Fitting a nanobody to a putative pre-16S rRNA nuclease

This site on a putative pre-16S rRNA nuclease from Actinomycetota poses a problem of mixed chemistry. A strand and a helix present a nonpolar patch, bordered by exposed backbone, a glutamine and acidic side chains. A binder must cover the patch while giving partners to the polar groups it shields from water. Here the binder is a nanobody, with residues numbered sequentially along each chain. All structures and binding outcomes are computed, not measured.

Target sequence: MRFVGLDYGHKRIGIAVSDSQGRIALPVQSFVRSKDQKGDIRKLASLIKEYEPAKIIAGNPVGLSGIAGASTQAVQQFLSELSREVEVEIMLHDERFSTAEASRRLREANMSTKAQRSVIDASAAAVILQSWLDGRLDKP

Starting nanobody: QVQLQESGGGLVQAGGSLRLSCAASGSISGIYNMGWYRQAPGKQREFVAISNRRGSADAGSVKGRFTISRDNAKNTVYLQMNSLEPEDTAVYYCNVLVGSSFYWGQGTQVTVSA

Computed backbone of the complex, before any changes:
Amino acid sequence: MRFVGLDYGHKRIGIAVSDSQGRIALPVQSFVRSKDQKGDIRKLASLIKEYEPAKIIAGNPVGLSGIAGASTQAVQQFLSELSREVEVEIMLHDERFSTAEASRRLREANMSTKAQRSVIDASAAAVILQSWLDGRLDKP
Amino acid sequence: QVQLQESGGGLVQAGGSLRLSCAASGSISGIYNMGWYRQAPGKQREFVAISNRRGSADAGSVKGRFTISRDNAKNTVYLQMNSLEPEDTAVYYCNVLVGSSFYWGQGTQVTVSA
Repeated sequence: MRFVGLDYGHKRIGIAVSDSQGRIALPVQSFVRSKDQKGDIRKLASLIKEYEPAKIIAGNPVGLSGIAGASTQAVQQFLSELSREVEVEIMLHDERFSTAEASRRLREANMSTKAQRSVIDASAAAVILQSWLDGRLDKP
Repeated sequence: QVQLQESGGGLVQAGGSLRLSCAASGSISGIYNMGWYRQAPGKQREFVAISNRRGSADAGSVKGRFTISRDNAKNTVYLQMNSLEPEDTAVYYCNVLVGSSFYWGQGTQVTVSA
């Protein structure tokens, strides 16, 4: 049973996938958003469908301690449209969202420009997905 | 700060073997996932192998040839690479999860000549 993790951002959406047994989250790539949200959703859905995930786990960008508002509504609208394209449940997960956001900001501030950035940018998605995988397995 | 030190790369002929090492140091309390990715020239960085307390996983393209292992006392992950092929030529990157953050090494070059 495979799962996909998403870290929604204004310019980039981080993508992580689990191994086939849903034990280990793997940062895979970052999807660069364009001005064409409908086209972006189609391309992103195509990428996700190749993994045949049982669920998609998306991080909440404002978290439990963040500010809700237009940014939150934009995330929810994007994910709703994506859900219709992939025909897979998208769950919101906020395992240490503020920690993941802080780590992303620090990595962006200190990141080398020489490495391929796509997989490095996916690390936050992998943190979110790994947190969800671990919580799932610890349930009675 | 987490620091990752990769070593063990180099030039080897096809059919040969290499063992990569990655030692984690610094603020590494709660280290969990440890693994390897690789990037060939002009290609996307791709998953190779990763291990955590629940098990390990490897890419299908390296199945049976590469073995991941860990020394938890040294916070070091290893990649034993056997039966190397020219297509394995890439920069190999260490990747670790510590607490709630993934960290990446600077990479070590592996070159497999025909």

In the starting model, which is the first running best, the nanobody's framework residues Y37, R45, F47 and W104 cover target L26, P27, V119 and I120, while all three CDR loops add contacts nearby.

With S100G in place, the target is predicted to be engaged far worse than by the running best. In CDR3, S100 rests against target T99, and the glycine variant has no reliable pose. Extra loop flexibility may be costly in this background, but so small a contact hardly explains so large a loss.

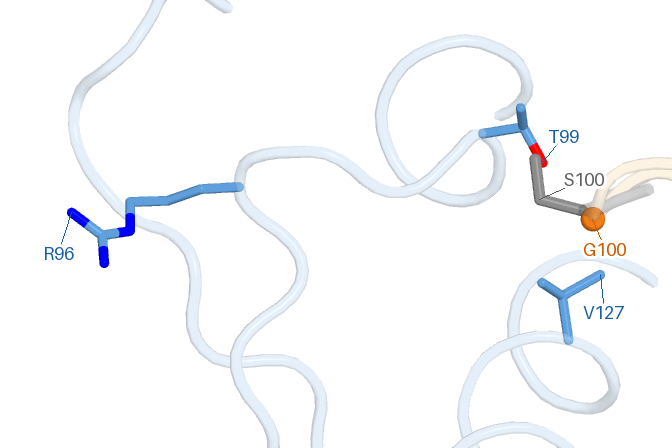
S100G near target R96, T99 and V127, with the old side chain gray, the new residue orange and the target blue. In every panel, a dashed line is a polar contact in that particular model; the text follows the consensus of the predictions, so the two can differ.

Y32R+I50D+F102V yields a far looser predicted binder. Originally, Y32 in CDR1 meets target Q130, I50 in CDR2 covers target I24 and L26, and F102 in CDR3 lies against target P27, S123, A126 and V127. The variant cannot be placed with confidence. A charge beside nonpolar residues and a shortened side chain at 102 are both plausible costs.

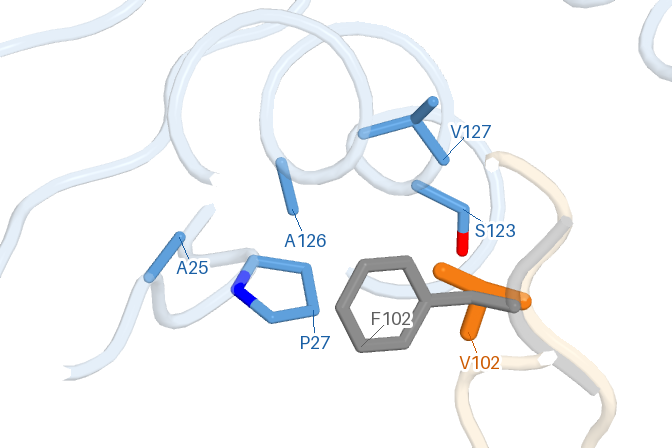
F102V, overlaid on the earlier pose, with target P27, S123, A126 and V127.

If N52T is introduced, binding is expected to weaken sharply. N52 in CDR2 sits against target I24, and no dependable complex emerges with threonine. Its branched side chain may lack the shape or the amide group that this position needs.

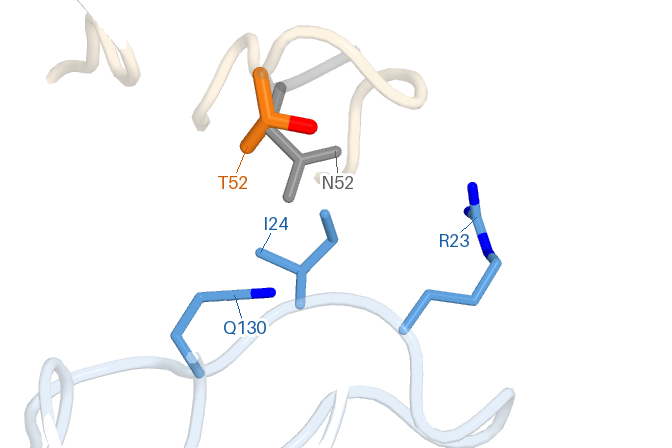
N52T beside target R23, I24 and Q130.

For S56L+F102R, the forecast is a much looser complex than the running best. S56 in CDR2 makes a backbone hydrogen bond with target R23, which leucine could in principle keep. Arginine at 102 would bring charge to the largely nonpolar patch around target P27 and V127. That seems the likelier cost, although the pose is uncertain and neither substitution is isolated.

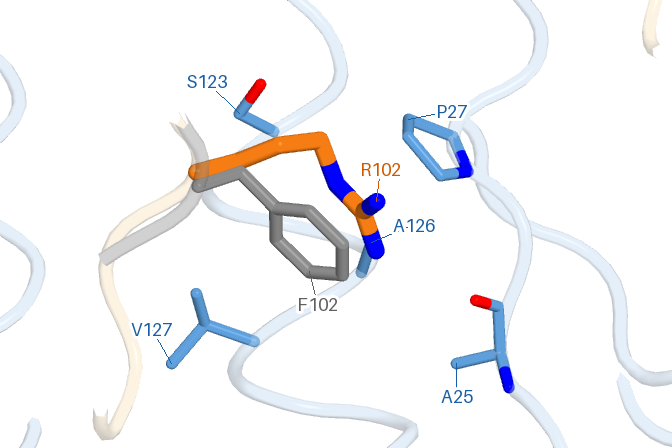
F102R, overlaid on the earlier pose, with target P27, S123 and V127.

With R54G+S101N+F102Y in place, modelled engagement is far worse, and no trustworthy pose remains. Glycine removes the CDR2 arginine that forms salt bridges with target D134 and D138 and leans on L137. Binder S101 only grazes target S103 and V127, while tyrosine at 102 adds a hydroxyl to a ring in mostly nonpolar surroundings. Losing the charge pairing could well contribute.

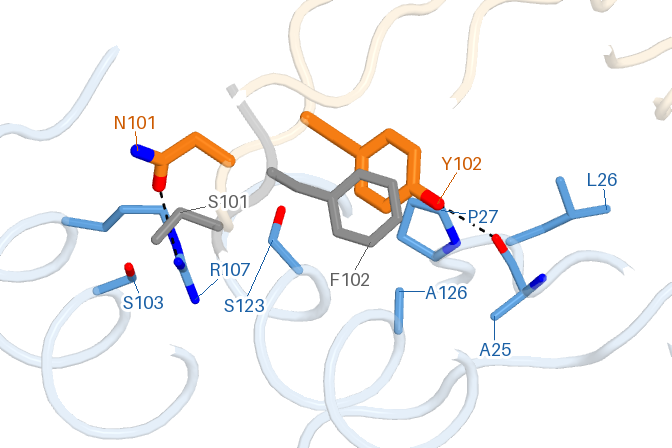
S101N+F102Y near target P27, S103, R107 and S123.

Y32L+A57F+L97F gives a far looser binder in the prediction. Binder Y32 and CDR3 residue L97 both touch target Q130, and A57 in CDR2 touches target D19. The new phenyl rings may crowd places that fit smaller groups, but the variant's placement is too uncertain to show this.

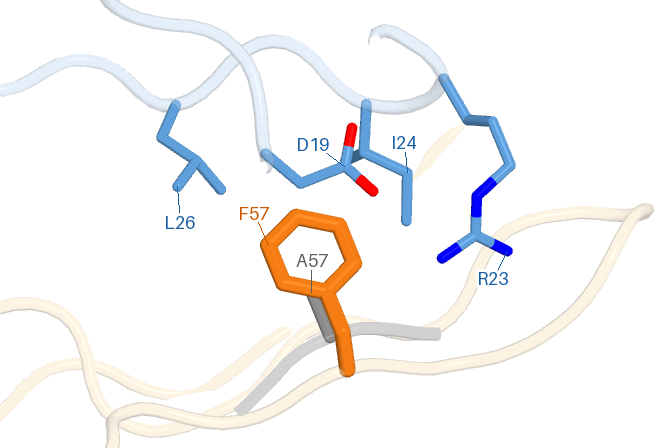
A57F, overlaid on the earlier pose, with target D19, R23, I24 and L26.

If N33S+I50F+L97V is introduced, predicted binding falls steeply and the pose becomes unreliable. N33 in CDR1 hydrogen bonds to target Q130, which binder L97 also contacts. Both replacements are shorter and may fail to reach it, while phenylalanine at 50 may be too bulky against target I24 and L26.

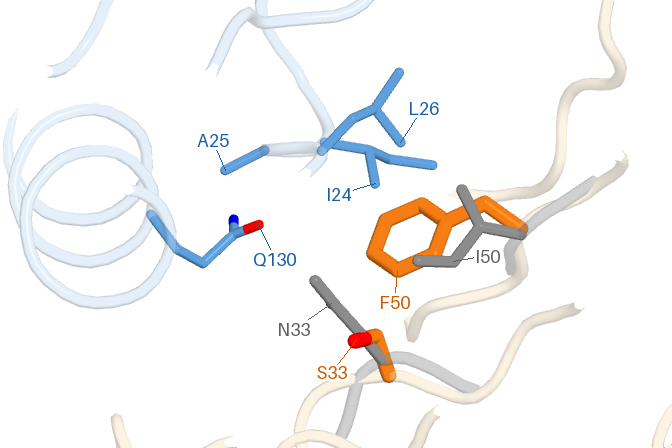
N33S+I50F, overlaid on the earlier pose, with target I24, L26 and Q130.

N52D is predicted to bind far more loosely than the running best, again without a settled pose. Aspartate keeps roughly the shape of the asparagine beside target I24, but gains a charge and loses a hydrogen bond donor. Together with N52T, this suggests that the neutral amide itself matters.

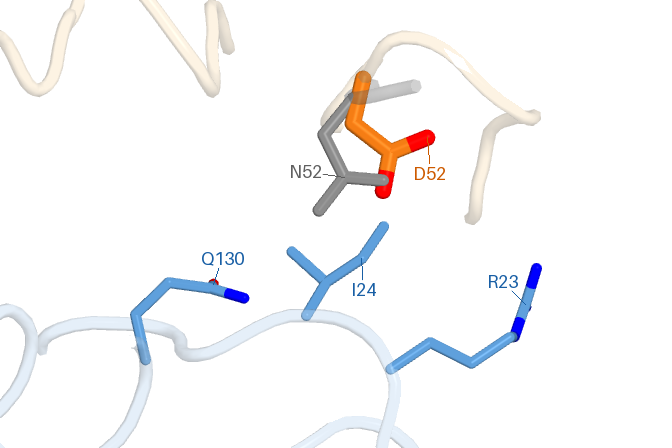
N52D, overlaid on the earlier pose, with target R23, I24 and Q130.

With R54N+S100R in place, computed engagement is far worse. Asparagine cannot reproduce the salt bridges from binder R54 to target D134 and D138, and arginine at 100 puts a long cation where serine met target T99. Either could be responsible, and there is no credible pose to inspect.

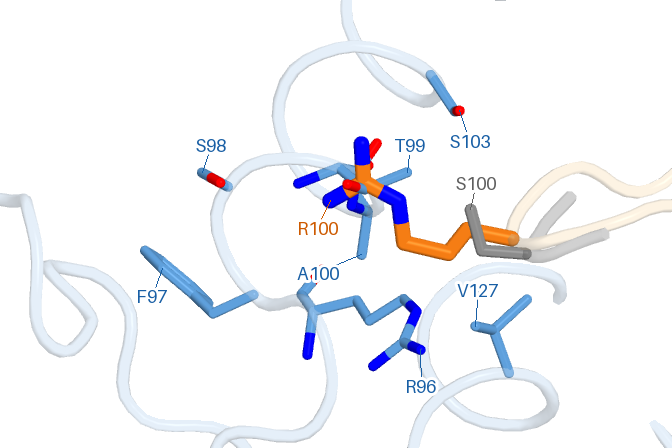
S100R, overlaid on the earlier pose, with target R96, T99, S103 and V127.

G55N+S100A+F102L yields a far looser predicted binder, whose placement is unresolved. G55 in CDR2 only skims target R23 and I24, though glycine may help the loop turn. Alanine at 100 removes a hydroxyl near target T99, and leucine at 102 trades a flat ring for a branched chain against target P27 and V127. This step cannot separate their effects.

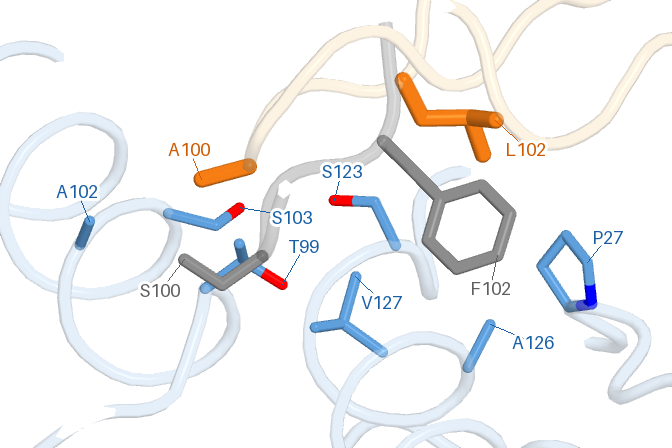
S100A+F102L near target P27, T99, S123 and V127.

If Y32R is introduced alone, predicted binding improves, and this variant becomes the running best. Tyrosine's contact with target Q130 gives way to a salt bridge with target D134. Binder R53 also pairs with target D138, while binder S100 slips off target T99. Positive charge appears to suit this acidic edge, so the loss with Y32R+I50D+F102V probably involves the other substitutions.

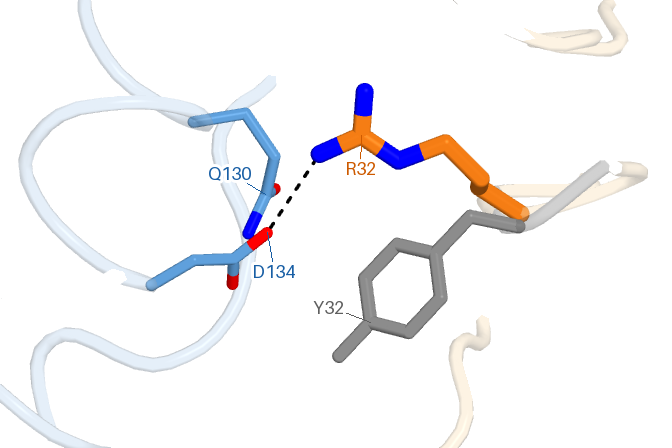
Y32R beside target Q130 and D134.

For L97R+S100T, the forecast is far looser binding than the running best. Binder L97 now only brushes target V127 and Q130, and binder S100 is similarly marginal beside target R104 and V127. Light contact need not mean free space, and arginine at 97 may be too large or too polar to fit. The variant has no reliable pose, however, and threonine may share the cost.

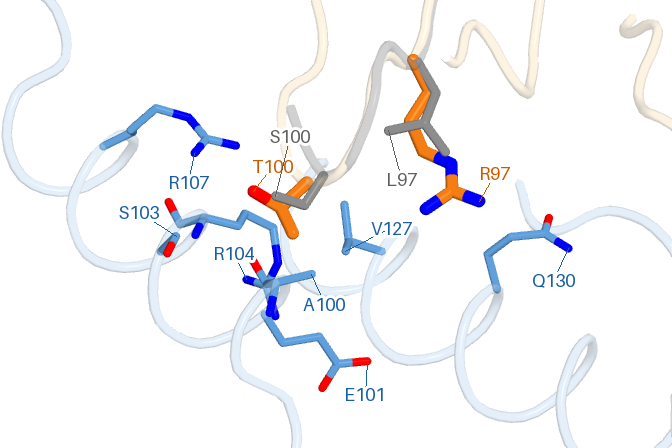
L97R+S100T, overlaid on the earlier pose, with target R104, V127 and Q130.

With S29F+I50A+S100G in place, the target is predicted to be engaged better, and all three substitutions join Y32R in the running best. Position 29 in CDR1 makes no lasting target contact before or after. Alanine at 50 largely withdraws from target I24 and L26, and glycine at 100 only grazes target T99, S103 and V127. The gain in contact appears at framework residue W104, which now meets target P27 and hydrogen bonds to target S123. Smaller side chains may let the binder settle differently, but none of the three can be credited alone. S100G, so costly by itself at the start, is evidently acceptable in this setting.

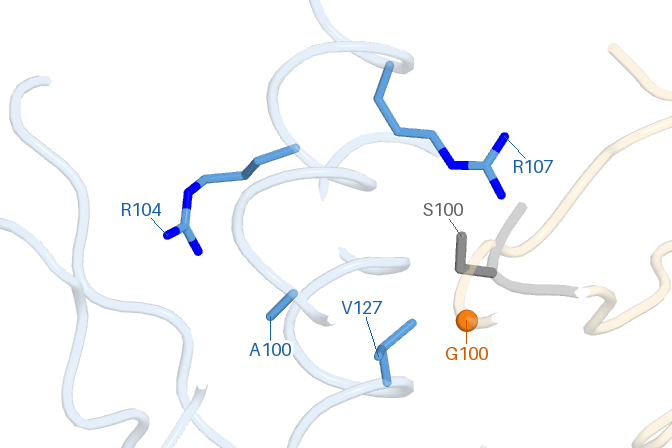
S100G near target A100, R104, R107 and V127.

R54K+G100Y yields a looser predicted binder than the running best. Lysine keeps the backbone hydrogen bond and packing with target R23, but loses the contact with target L137 and the salt bridges to target D134 and D138. Binder R53 also loses its pairing with target D138. Tyrosine at 100 gains a contact with target V127, apparently without making up the difference. The pattern suggests that position 54 needs arginine's reach and broad guanidinium group as well as its charge.

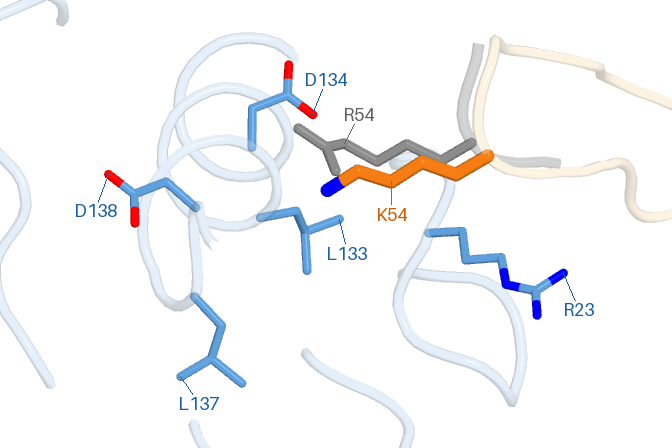
R54K beside target R23, D134, L137 and D138.

If R32S+F102M is introduced, modelled binding improves, and both substitutions are carried into the running best. Serine at 32 gives up the salt bridge to target D134 and makes no persistent contact. Methionine at 102 stays against target P27 and S123 but no longer covers target A126 and V127. These lost contacts do not explain the gain. An unbranched, flexible, nonpolar chain may fit here in a way that valine, leucine, tyrosine and arginine do not, but each was tried alongside other substitutions, and those four in an earlier background.

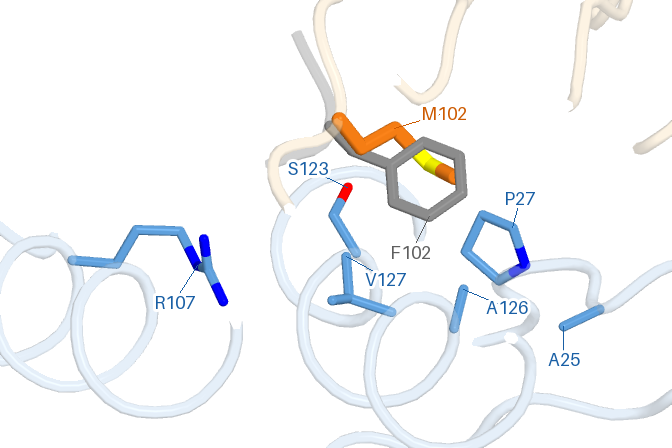
F102M beside target P27, S123, A126 and V127.

G100K is predicted to bind about as well as the running best, so glycine stays. Glycine lightly touches target T99, A100 and V127, and lysine only skims target V127. The long side chain probably remains mostly in solvent, where it adds and costs little.

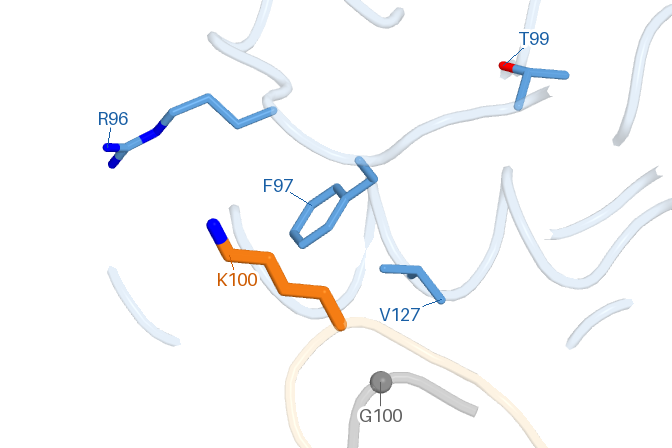
G100K near target R96, F97, T99 and V127.

The best design overall carries S29F+Y32S+I50A+S100G+F102M relative to the start. It is predicted to bind far better than the starting nanobody, and its interface is modelled with confidence.

Final nanobody: QVQLQESGGGLVQAGGSLRLSCAASGSIFGISNMGWYRQAPGKQREFVAASNRRGSADAGSVKGRFTISRDNAKNTVYLQMNSLEPEDTAVYYCNVLVGGSMYWGQGTQVTVSA

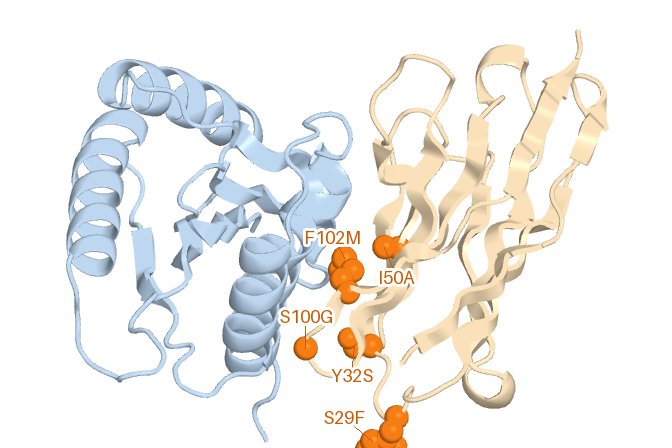
The final complex, with the target pale blue, the binder pale orange and the side chains that differ from the start as orange spheres.

The predictions favor a binder that covers the nonpolar patch with large framework side chains. Binder Y37, R45, F47 and W104 together cover target L26, P27, V119 and I120, with Y37 hydrogen bonding to the backbone of target P27 and W104 to target S123. These positions were never varied, so their role rests on the modelled contacts alone. Beside them, position 102 appears to want a nonpolar side chain, methionine in the best design, and binder L97 rests against target Q130.

Along the polar border, the models favor neutral amides and arginines. Binder N33 hydrogen bonds to target Q130 and the backbone of target A25. Binder N52 bonds to the backbone of target R23 and has the clearest support, since both single replacements sharply weaken predicted binding. Binder R54 pairs with target D134 and D138, helped by binder R53 at D138, and every variant that replaces R54 fares worse, even with lysine.

The predictions therefore argue against disturbing binder N52 or R54 and, less certainly, against charge or added bulk at 50, 97 and 102. Small residues are acceptable at 32, 50 and 100 in the final combination, but that tolerance can depend on the rest of the binder, as the opposite outcomes of the two steps containing S100G show.